Scientist: The target is a glutamate ligase domain-containing protein from Weissella soli.

Target sequence: LAVGLAQAALTENRTEWLPGNFGGRILSDVYNSNPTAAKEVLTFFAAAPTRGRRIAVLGDMLELGEAGPALHAALAEVLNPTTIQKVYLVGSIIESLEQALKDSYPAGAVSRFDKDAKAALTTVLENELTADDIILFKGSHGIHLEDIVTKLRQ

Starting binder: QEEEEKIRLLLRRYFPNLSEEEFEEFFEFALRYYRIKKANGEDAPFGEGFDFKSLYAYFRLLFEPQ

In silico complex, binder last:
Amino acid sequence: LAVGLAQAALTENRTEWLPGNFGGRILSDVYNSNPTAAKEVLTFFAAAPTRGRRIAVLGDMLELGEAGPALHAALAEVLNPTTIQKVYLVGSIIESLEQALKDSYPAGAVSRFDKDAKAALTTVLENELTADDIILFKGSHGIHLEDIVTKLRQ
Amino acid sequence: QEEEEKIRLLLRRYFPNLSEEEFEEFFEFALRYYRIKKANGEDAPFGEGFDFKSLYAYFRLLFEPQ
Repeated sequence: LAVGLAQAALTENRTEWLPGNFGGRILSDVYNSNPTAAKEVLTFFAAAPTRGRRIAVLGDMLELGEAGPALHAALAEVLNPTTIQKVYLVGSIIESLEQALKDSYPAGAVSRFDKDAKAALTTVLENELTADDIILFKGSHGIHLEDIVTKLRQ
Repeated sequence: QEEEEKIRLLLRRYFPNLSEEEFEEFFEFALRYYRIKKANGEDAPFGEGFDFKSLYAYFRLLFEPQ
């Protein structure tokens, strides 16, 4: 089964909980991304215990062709402001998800950054994150979300 | 509730050898996961063919040292 193979791939693909320099925890899943994997890690993350907020940083899923925008928008099915309170989006294709979340998330709870603006997002996160928060990073390797993770991890 | 108890029995069948402490922690996580899936419109989140071993592997990541 594809999910059974994911355990061996976890060792190679670097899905891991990391301590954050802000005192909370980072779930890093930045090696690859596809719609099925993104929905599953988001559902797992929404179930993970926390003393504070769950914050998701989601990057473009690349190489999805014409279906890309719709597949990004479909991630809204697993995003709920009561369980994942803040969503940061990185890239252009994922604008479709930003639009899909517009009516269910309060103003200011969803923000999108260009892929070249990751330093600005890092600054936002450094100023916002607390020791009670957990944060997920998920996106295609080509979006390079690991650059942000490197700056936030211990 | 009745649904909680059905899930508990199901998980015990797949993981009969977990300690009571670890089982209860996993059950609480799995129940939250189930309820999220139900709230998102899935009729049978733990239906036939669901891969409980992979769910457990994700749960175990919470306790791994880095």

Colleague: All structures and binding outcomes here are computed, with nothing measured in the lab.

Scientist: The first round changes the binder's tyrosine 33 to arginine and leucine 61 to lysine. What do the original residues touch?

Colleague: Tyr33, in the second helix, hydrogen-bonds to target Glu40 and rests on Thr43. Leu61, in the third, meets target Leu10 and Trp17. The pair is predicted to be harmful, and no reliable bound arrangement emerges. A charge may suit that hydrophobic patch poorly, but either change could be responsible.

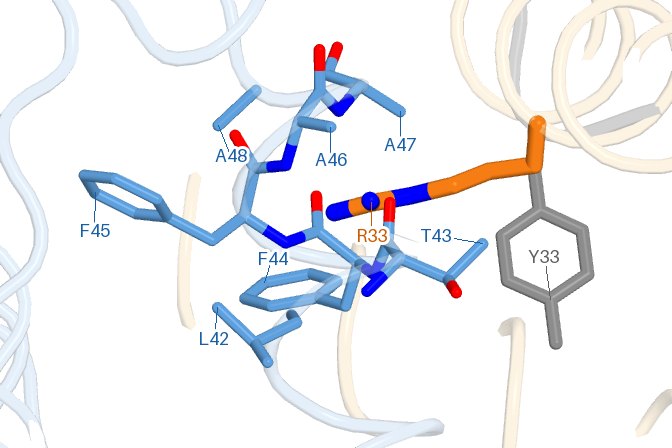
Tyrosine 33 to arginine, overlaid on the earlier pose near target Thr43 and Phe44, with the old side chain gray, the new orange and target residues blue. These views use one predicted model apiece and draw its polar contacts as dashes; a bond that most other predictions lack is treated as absent in the text.

Scientist: What about phenylalanine 29 to leucine with tyrosine 33 to tryptophan?

Colleague: Phe29, also in the second helix, lies against target Phe44 and Ala47, while Tyr33 meets Glu40 and Thr43. Predicted binding is essentially unchanged. The binder sits differently, with Leu29 on target Phe44 and Trp33 against Thr15, Glu16, Trp17, Leu27 and Phe44. The new packing may simply offset what is lost. The starting design remains the template.

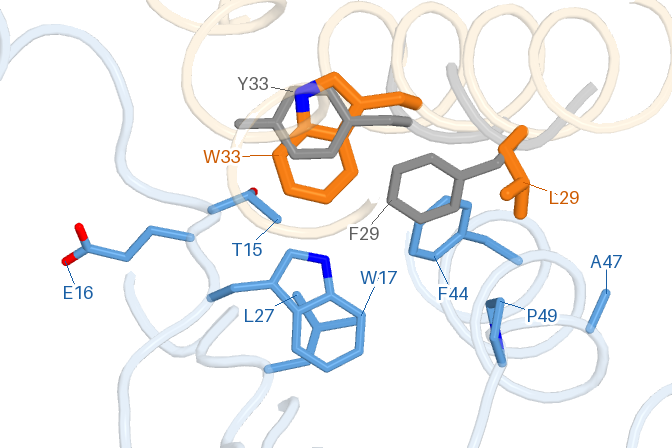
Phenylalanine 29 to leucine and tyrosine 33 to tryptophan, with the old binder overlaid on the new pose, near target Trp17, Leu27 and Phe44.

Scientist: And asparagine 40 to arginine with leucine 62 to tryptophan?

Colleague: Asn40, in the second helix, only grazes target Glu77 and Val78. Leu62, in the third, touches target Trp17, Phe44, Ala48 and Pro49, with a backbone hydrogen bond to Arg25. The result is a large predicted gain, and this becomes the template.

Arg40 lies along target Thr43 and Val78, hydrogen-bonding to the former and to the latter's backbone. Trp62 contacts target Trp17, Arg25 and Pro49 and keeps the backbone bond. Binder Leu55 also reaches target Phe44 and Leu61 reaches Thr15, though Lys37 loses its salt bridge to target Glu40. Arginine's reach and tryptophan's broad ring could both help, but the credit cannot be divided.

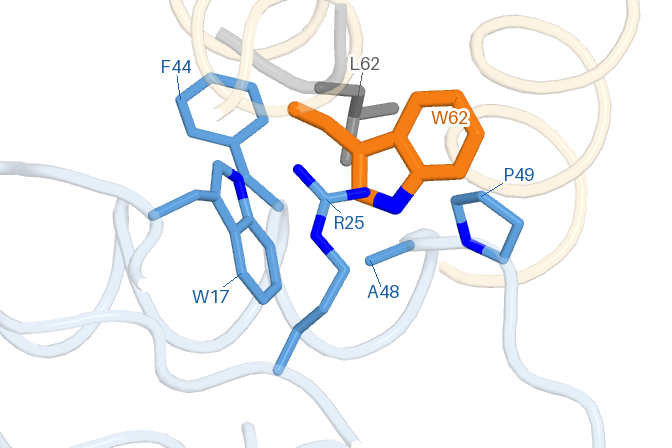
Leucine 62 to tryptophan, beside target Trp17, Arg25 and Pro49.

Scientist: Next is proline 65 to alanine, at the end of the third helix.

Colleague: Pro65 has no lasting contact with the target. Alanine is predicted to boost binding greatly and joins the template. It only brushes target Trp17 and Arg25, which hardly explains so much. Proline lacks the backbone hydrogen that helices use for bonding, so alanine may let this end settle better.

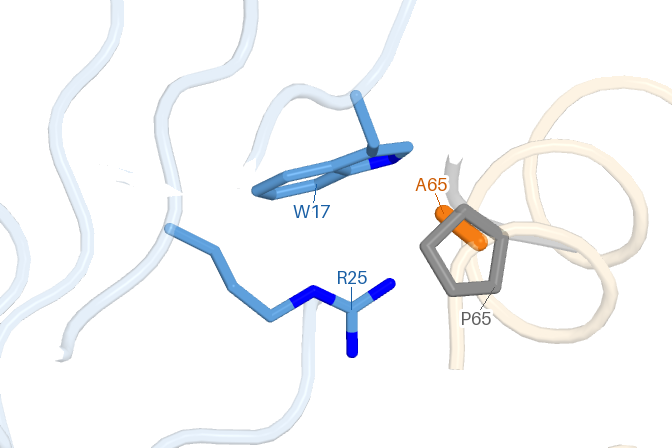
Proline 65 to alanine, near target Trp17 and Arg25.

Scientist: How does tyrosine 58 to phenylalanine fare?

Colleague: In the template, this third-helix tyrosine touches target Glu40, Val41 and Phe44. The change is predicted to be helpful and is carried forward. Phe58 nestles against target Trp17, Leu27 and Phe44, and binder Ile36 picks up target Thr83. Without its hydroxyl, the ring probably enters this hydrophobic patch more easily.

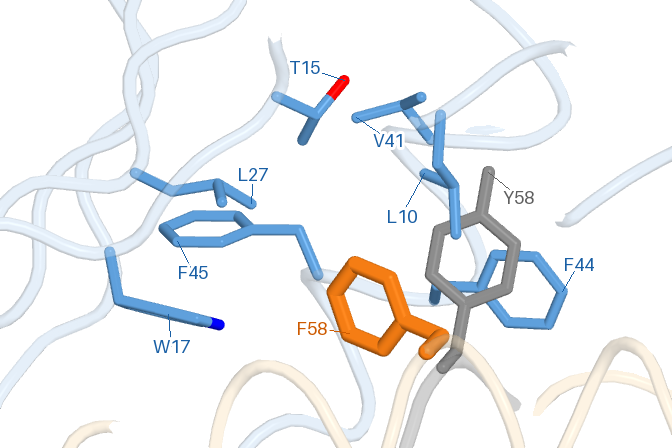
Tyrosine 58 to phenylalanine, among target Trp17, Leu27 and Phe44.

Scientist: Tyr33 now rests on target Thr43 and Phe44. What does tyrosine 33 to leucine do?

Colleague: That variant is predicted to bind worse, so tyrosine stays. Leu33 touches the same target residues, but binder Ala57 loses target Gln7. An aromatic ring may cover this stretch of target helix better than a smaller, branched side chain.

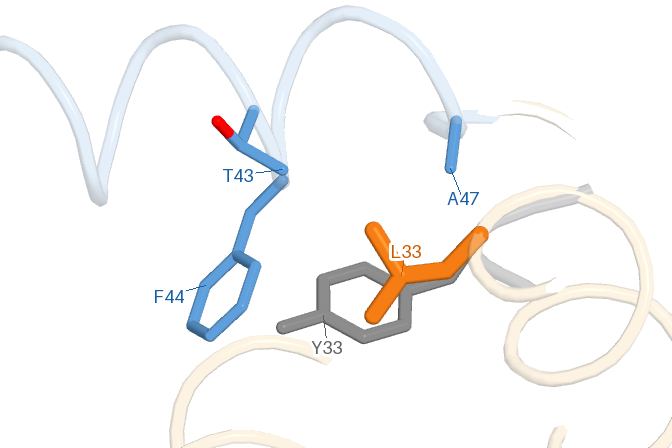
Tyrosine 33 to leucine, beside target Thr43 and Phe44.

Scientist: What about glutamine 66 to arginine, at the binder's tip?

Colleague: Gln66 makes only glancing contact with target Arg25. The change brings a large predicted loss and is dropped. Arg66 is just as loosely engaged, and binder Ala57 comes away from target Gln7. Repulsion between the arginines is plausible, though so faint a contact leaves the cause uncertain.

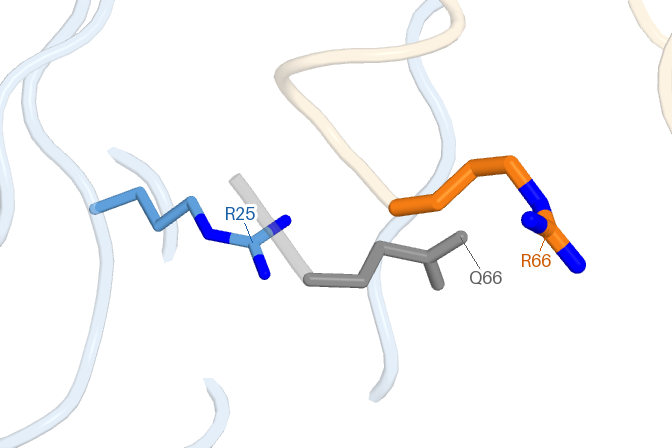
Glutamine 66 to arginine near target Arg25, with the old binder overlaid on the new pose.

Scientist: Suppose glutamine 66 to arginine comes with proline 45 to aspartate.

Colleague: Pro45 sits in a binder loop without steady target contact, and Gln66 skims target Arg25. Together they are predicted to diminish binding, though less than Arg66 alone, and the template stands. Asp45 finds no partner, Arg66 still skims target Arg25, and the Gln7 contact is again lost. Aspartate might offset the added charge, but the contacts don't explain the difference.

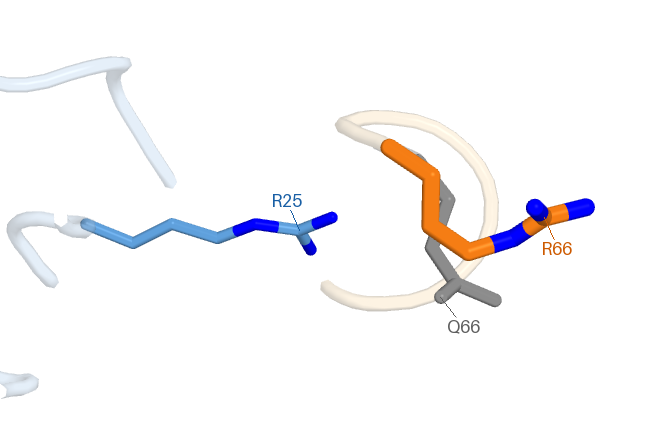
Glutamine 66 to arginine, next to target Arg25.

Scientist: Then there is arginine 32 to asparagine, in the second helix.

Colleague: Arg32 leans on target Ala47 and hydrogen-bonds to its backbone, close to the similarly charged target Arg54. Asparagine is predicted to be very harmful and is not kept. It preserves both interactions with Ala47, while binder Phe29 gains target Phe44 and Ile36 loses Thr83. Removing a possible repulsion is apparently not enough; arginine's length may help position the helix.

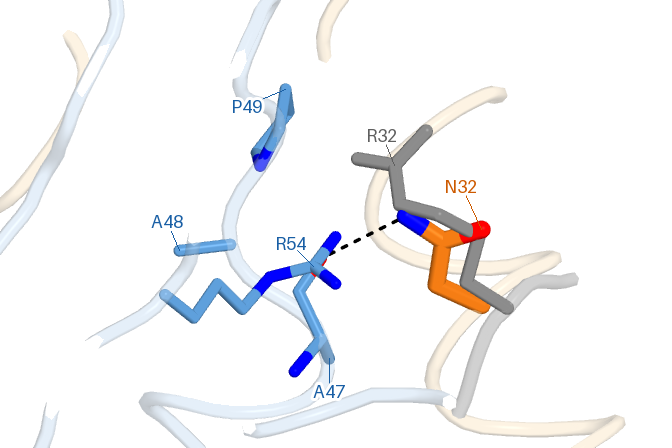
Arginine 32 to asparagine, near target Ala47 and Arg54.

Scientist: What happens with lysine 53 to phenylalanine and leucine 55 to tyrosine?

Colleague: Both are in the third helix, where Lys53 has no regular target partner and Leu55 presses on target Phe44. The variant is predicted to bind much worse and is set aside. Neither new ring holds a contact, and the binder shifts. Its Phe29 gains target Phe44 and Pro49, but Ile36 loses Thr83, Phe58 loses Leu27, and Arg40 loses its bond to the Val78 backbone. Tyrosine may be too bulky here, though the changes are not separated.

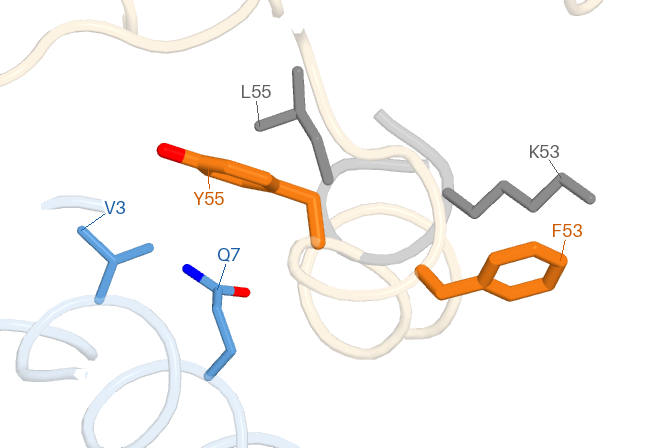
Lysine 53 to phenylalanine and leucine 55 to tyrosine, with the old binder overlaid on the new pose and target Val3 and Gln7 drawn.

Scientist: And arginine 32 to leucine, where the arginine holds target Ala47?

Colleague: A large loss is predicted, with no dependable placement of the binder, so arginine stays. Leucine's side chain cannot hydrogen-bond to the target backbone. That may matter, but asparagine keeps the bond and also fares poorly, suggesting that length or charge counts too.

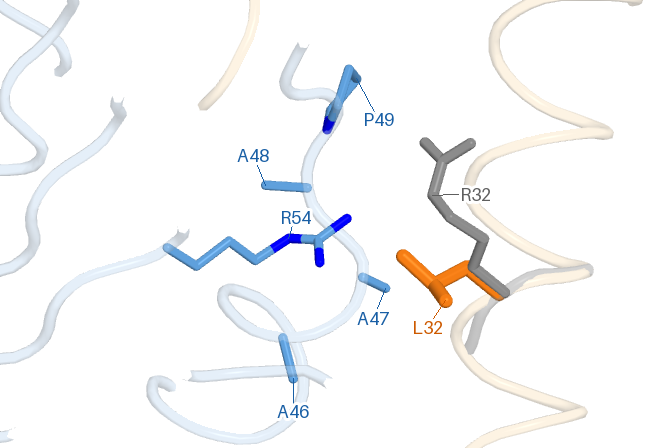
Arginine 32 to leucine, overlaid on the earlier pose near target Ala47 and Arg54.

Scientist: How about arginine 32 to glutamine with tyrosine 33 to glycine?

Colleague: These neighbors together cover target Ala47, Thr43 and Phe44. Replacing them is predicted to diminish binding sharply, and the template is unchanged. No convincing complex forms in the model. Glycine removes the ring and tends to loosen helices, while glutamine lacks arginine's reach and charge, so both may contribute.

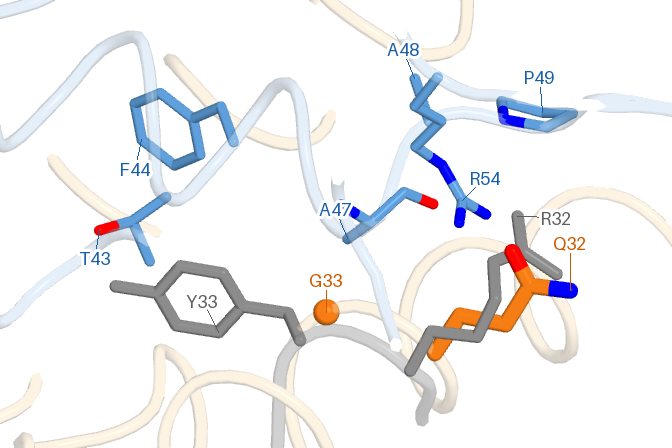
Arginine 32 to glutamine and tyrosine 33 to glycine, overlaid on the earlier pose near target Thr43, Phe44 and Ala47.

Scientist: Leu55 rests on target Phe44. What does leucine 55 to isoleucine do?

Colleague: It is predicted to be very harmful and is discarded. The binder's position becomes uncertain, leaving no new contacts to interpret. Isoleucine is the same size but branches nearer the backbone, so this site may depend on shape as well as hydrophobicity.

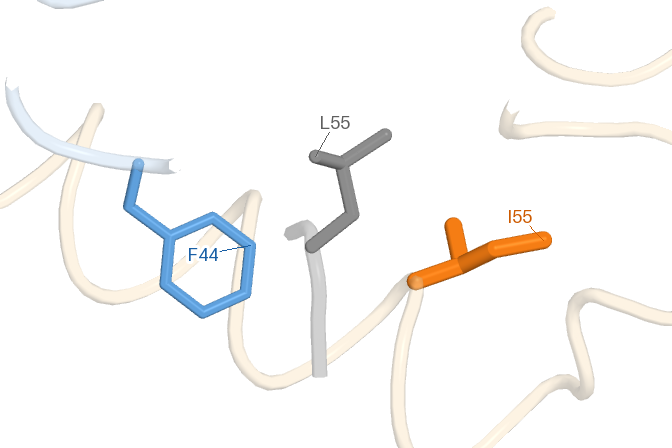
Leucine 55 to isoleucine, overlaid on the earlier pose beside target Phe44.

Scientist: Now take isoleucine 36 to glutamine with phenylalanine 58 to alanine.

Colleague: Ile36, in the second helix, fits against target Ala46, Ala47 and Thr83, and Phe58 against Trp17, Leu27 and Phe44. This gives a large predicted loss, with no trustworthy docking, and neither change is kept. One contact residue turns polar and the other loses its ring, probably weakening hydrophobic packing from both helices, in unknown shares.

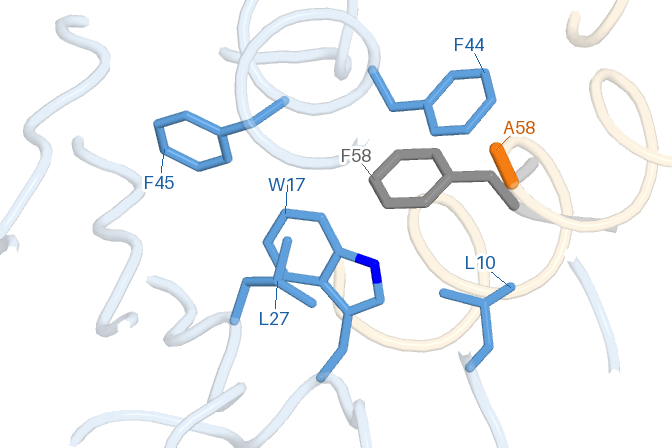
Phenylalanine 58 to alanine, overlaid on the earlier pose near target Trp17, Leu27 and Phe44.

Scientist: What about leucine 55 to lysine, again at the contact with target Phe44?

Colleague: It is predicted to bind far worse, so leucine remains. Lys55 forms a salt bridge with target Glu40 but leaves Phe44. Binder Phe29 gains target Phe44 and Pro49, and Lys37 gains Thr43, while Ile36 loses Thr83 and Ala57 loses Gln7. A surface salt bridge, competing with water, seems a poor trade for leucine's fit.

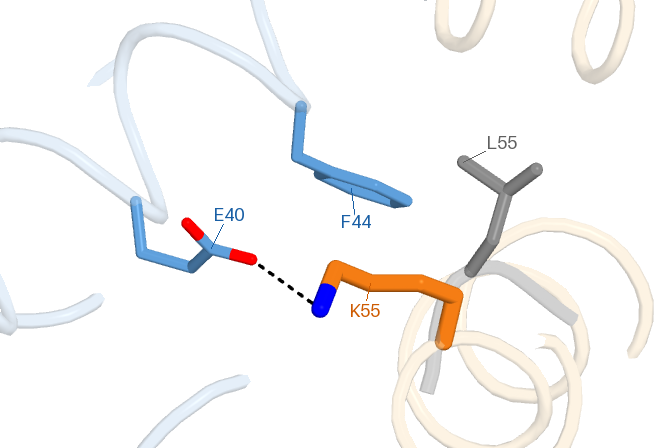
Leucine 55 to lysine, near target Glu40 and Phe44.

Scientist: And isoleucine 36 to methionine?

Colleague: Ile36 sits on target Ala46, Ala47 and Thr83. Methionine is predicted to diminish binding greatly and is not adopted. It keeps the alanines but trades target Thr83 for Thr43, and binder Arg40 loses its bond to the target's Val78 backbone. Compact, branched isoleucine may seat this part of the helix better than a flexible chain.

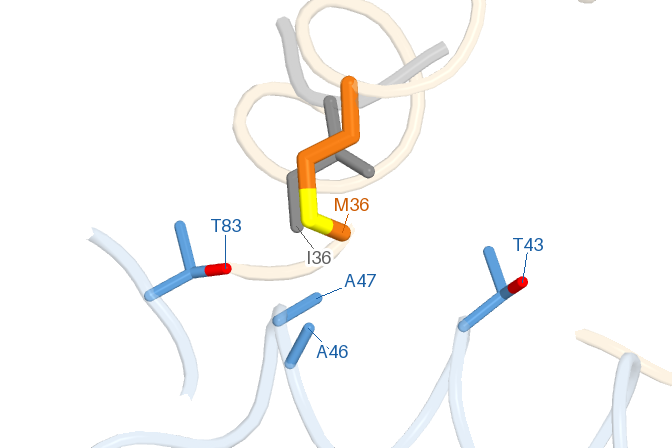
Isoleucine 36 to methionine, among target Thr43, Ala46, Ala47 and Thr83.

Scientist: What comes of arginine 40 to lysine with phenylalanine 58 to methionine?

Colleague: Arg40 hydrogen-bonds to target Thr43 and the Val78 backbone, while Phe58 meets Trp17, Leu27 and Phe44. The pair is predicted to be very harmful, and the template stays. Lys40 touches target Val78 without those bonds, and Met58 contacts Leu10 and Phe44 but misses Trp17 and Leu27. Binder Ile36 swaps target Thr83 for Thr43, and Ala57 loses Gln7. Similar charge and hydrophobicity seem insufficient, though neither change is isolated.

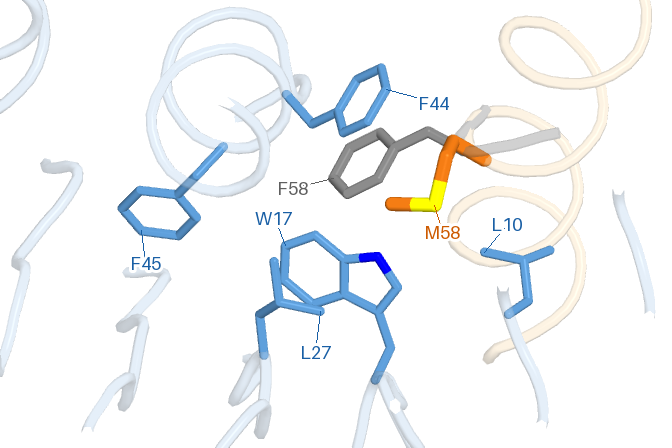
Phenylalanine 58 to methionine, near target Leu10, Trp17, Leu27 and Phe44.

Scientist: Which design is best overall?

Colleague: The template carrying Arg40, Phe58, Trp62 and Ala65. It is predicted to bind far better than the starting design, with a confidently modelled interface.

Final binder: QEEEEKIRLLLRRYFPNLSEEEFEEFFEFALRYYRIKKARGEDAPFGEGFDFKSLYAFFRLWFEAQ

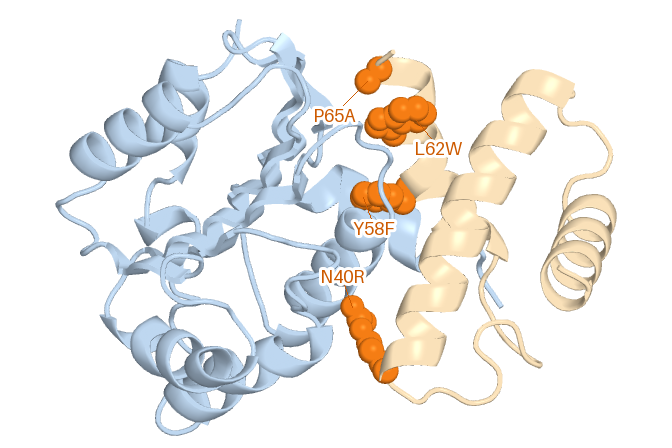
The final complex, with the target pale blue, the binder pale orange and side chains that differ from the start as orange spheres.

Scientist: So what does this target want from a binder?

Colleague: The predictions favor close hydrophobic packing from the third helix: leucine at 55 on target Phe44, phenylalanine at 58 among Trp17, Leu27 and Phe44, leucine at 61 on Leu10, and tryptophan at 62 on Trp17 and Pro49. Small alanines at 57 and 65 lie against target Gln7 and Trp17.

On the second helix, they favor Phe29 and Tyr33 along the target's helical face, compact Ile36 against target Ala46, Ala47 and Thr83, and long arginines at 32 and 40 that bond to the target backbone. Support for Arg40, Leu61 and Trp62 comes only from paired changes, and Phe29 can be replaced alongside Trp33 in a different pose.

They argue against proline at binder position 65, arginine at 66, shortening Arg32, and exchanging hydrophobic packing for a salt bridge at 55. Even mild substitutions at 36 and 55 bring large predicted losses, so the shape of those side chains appears to matter along with their chemistry.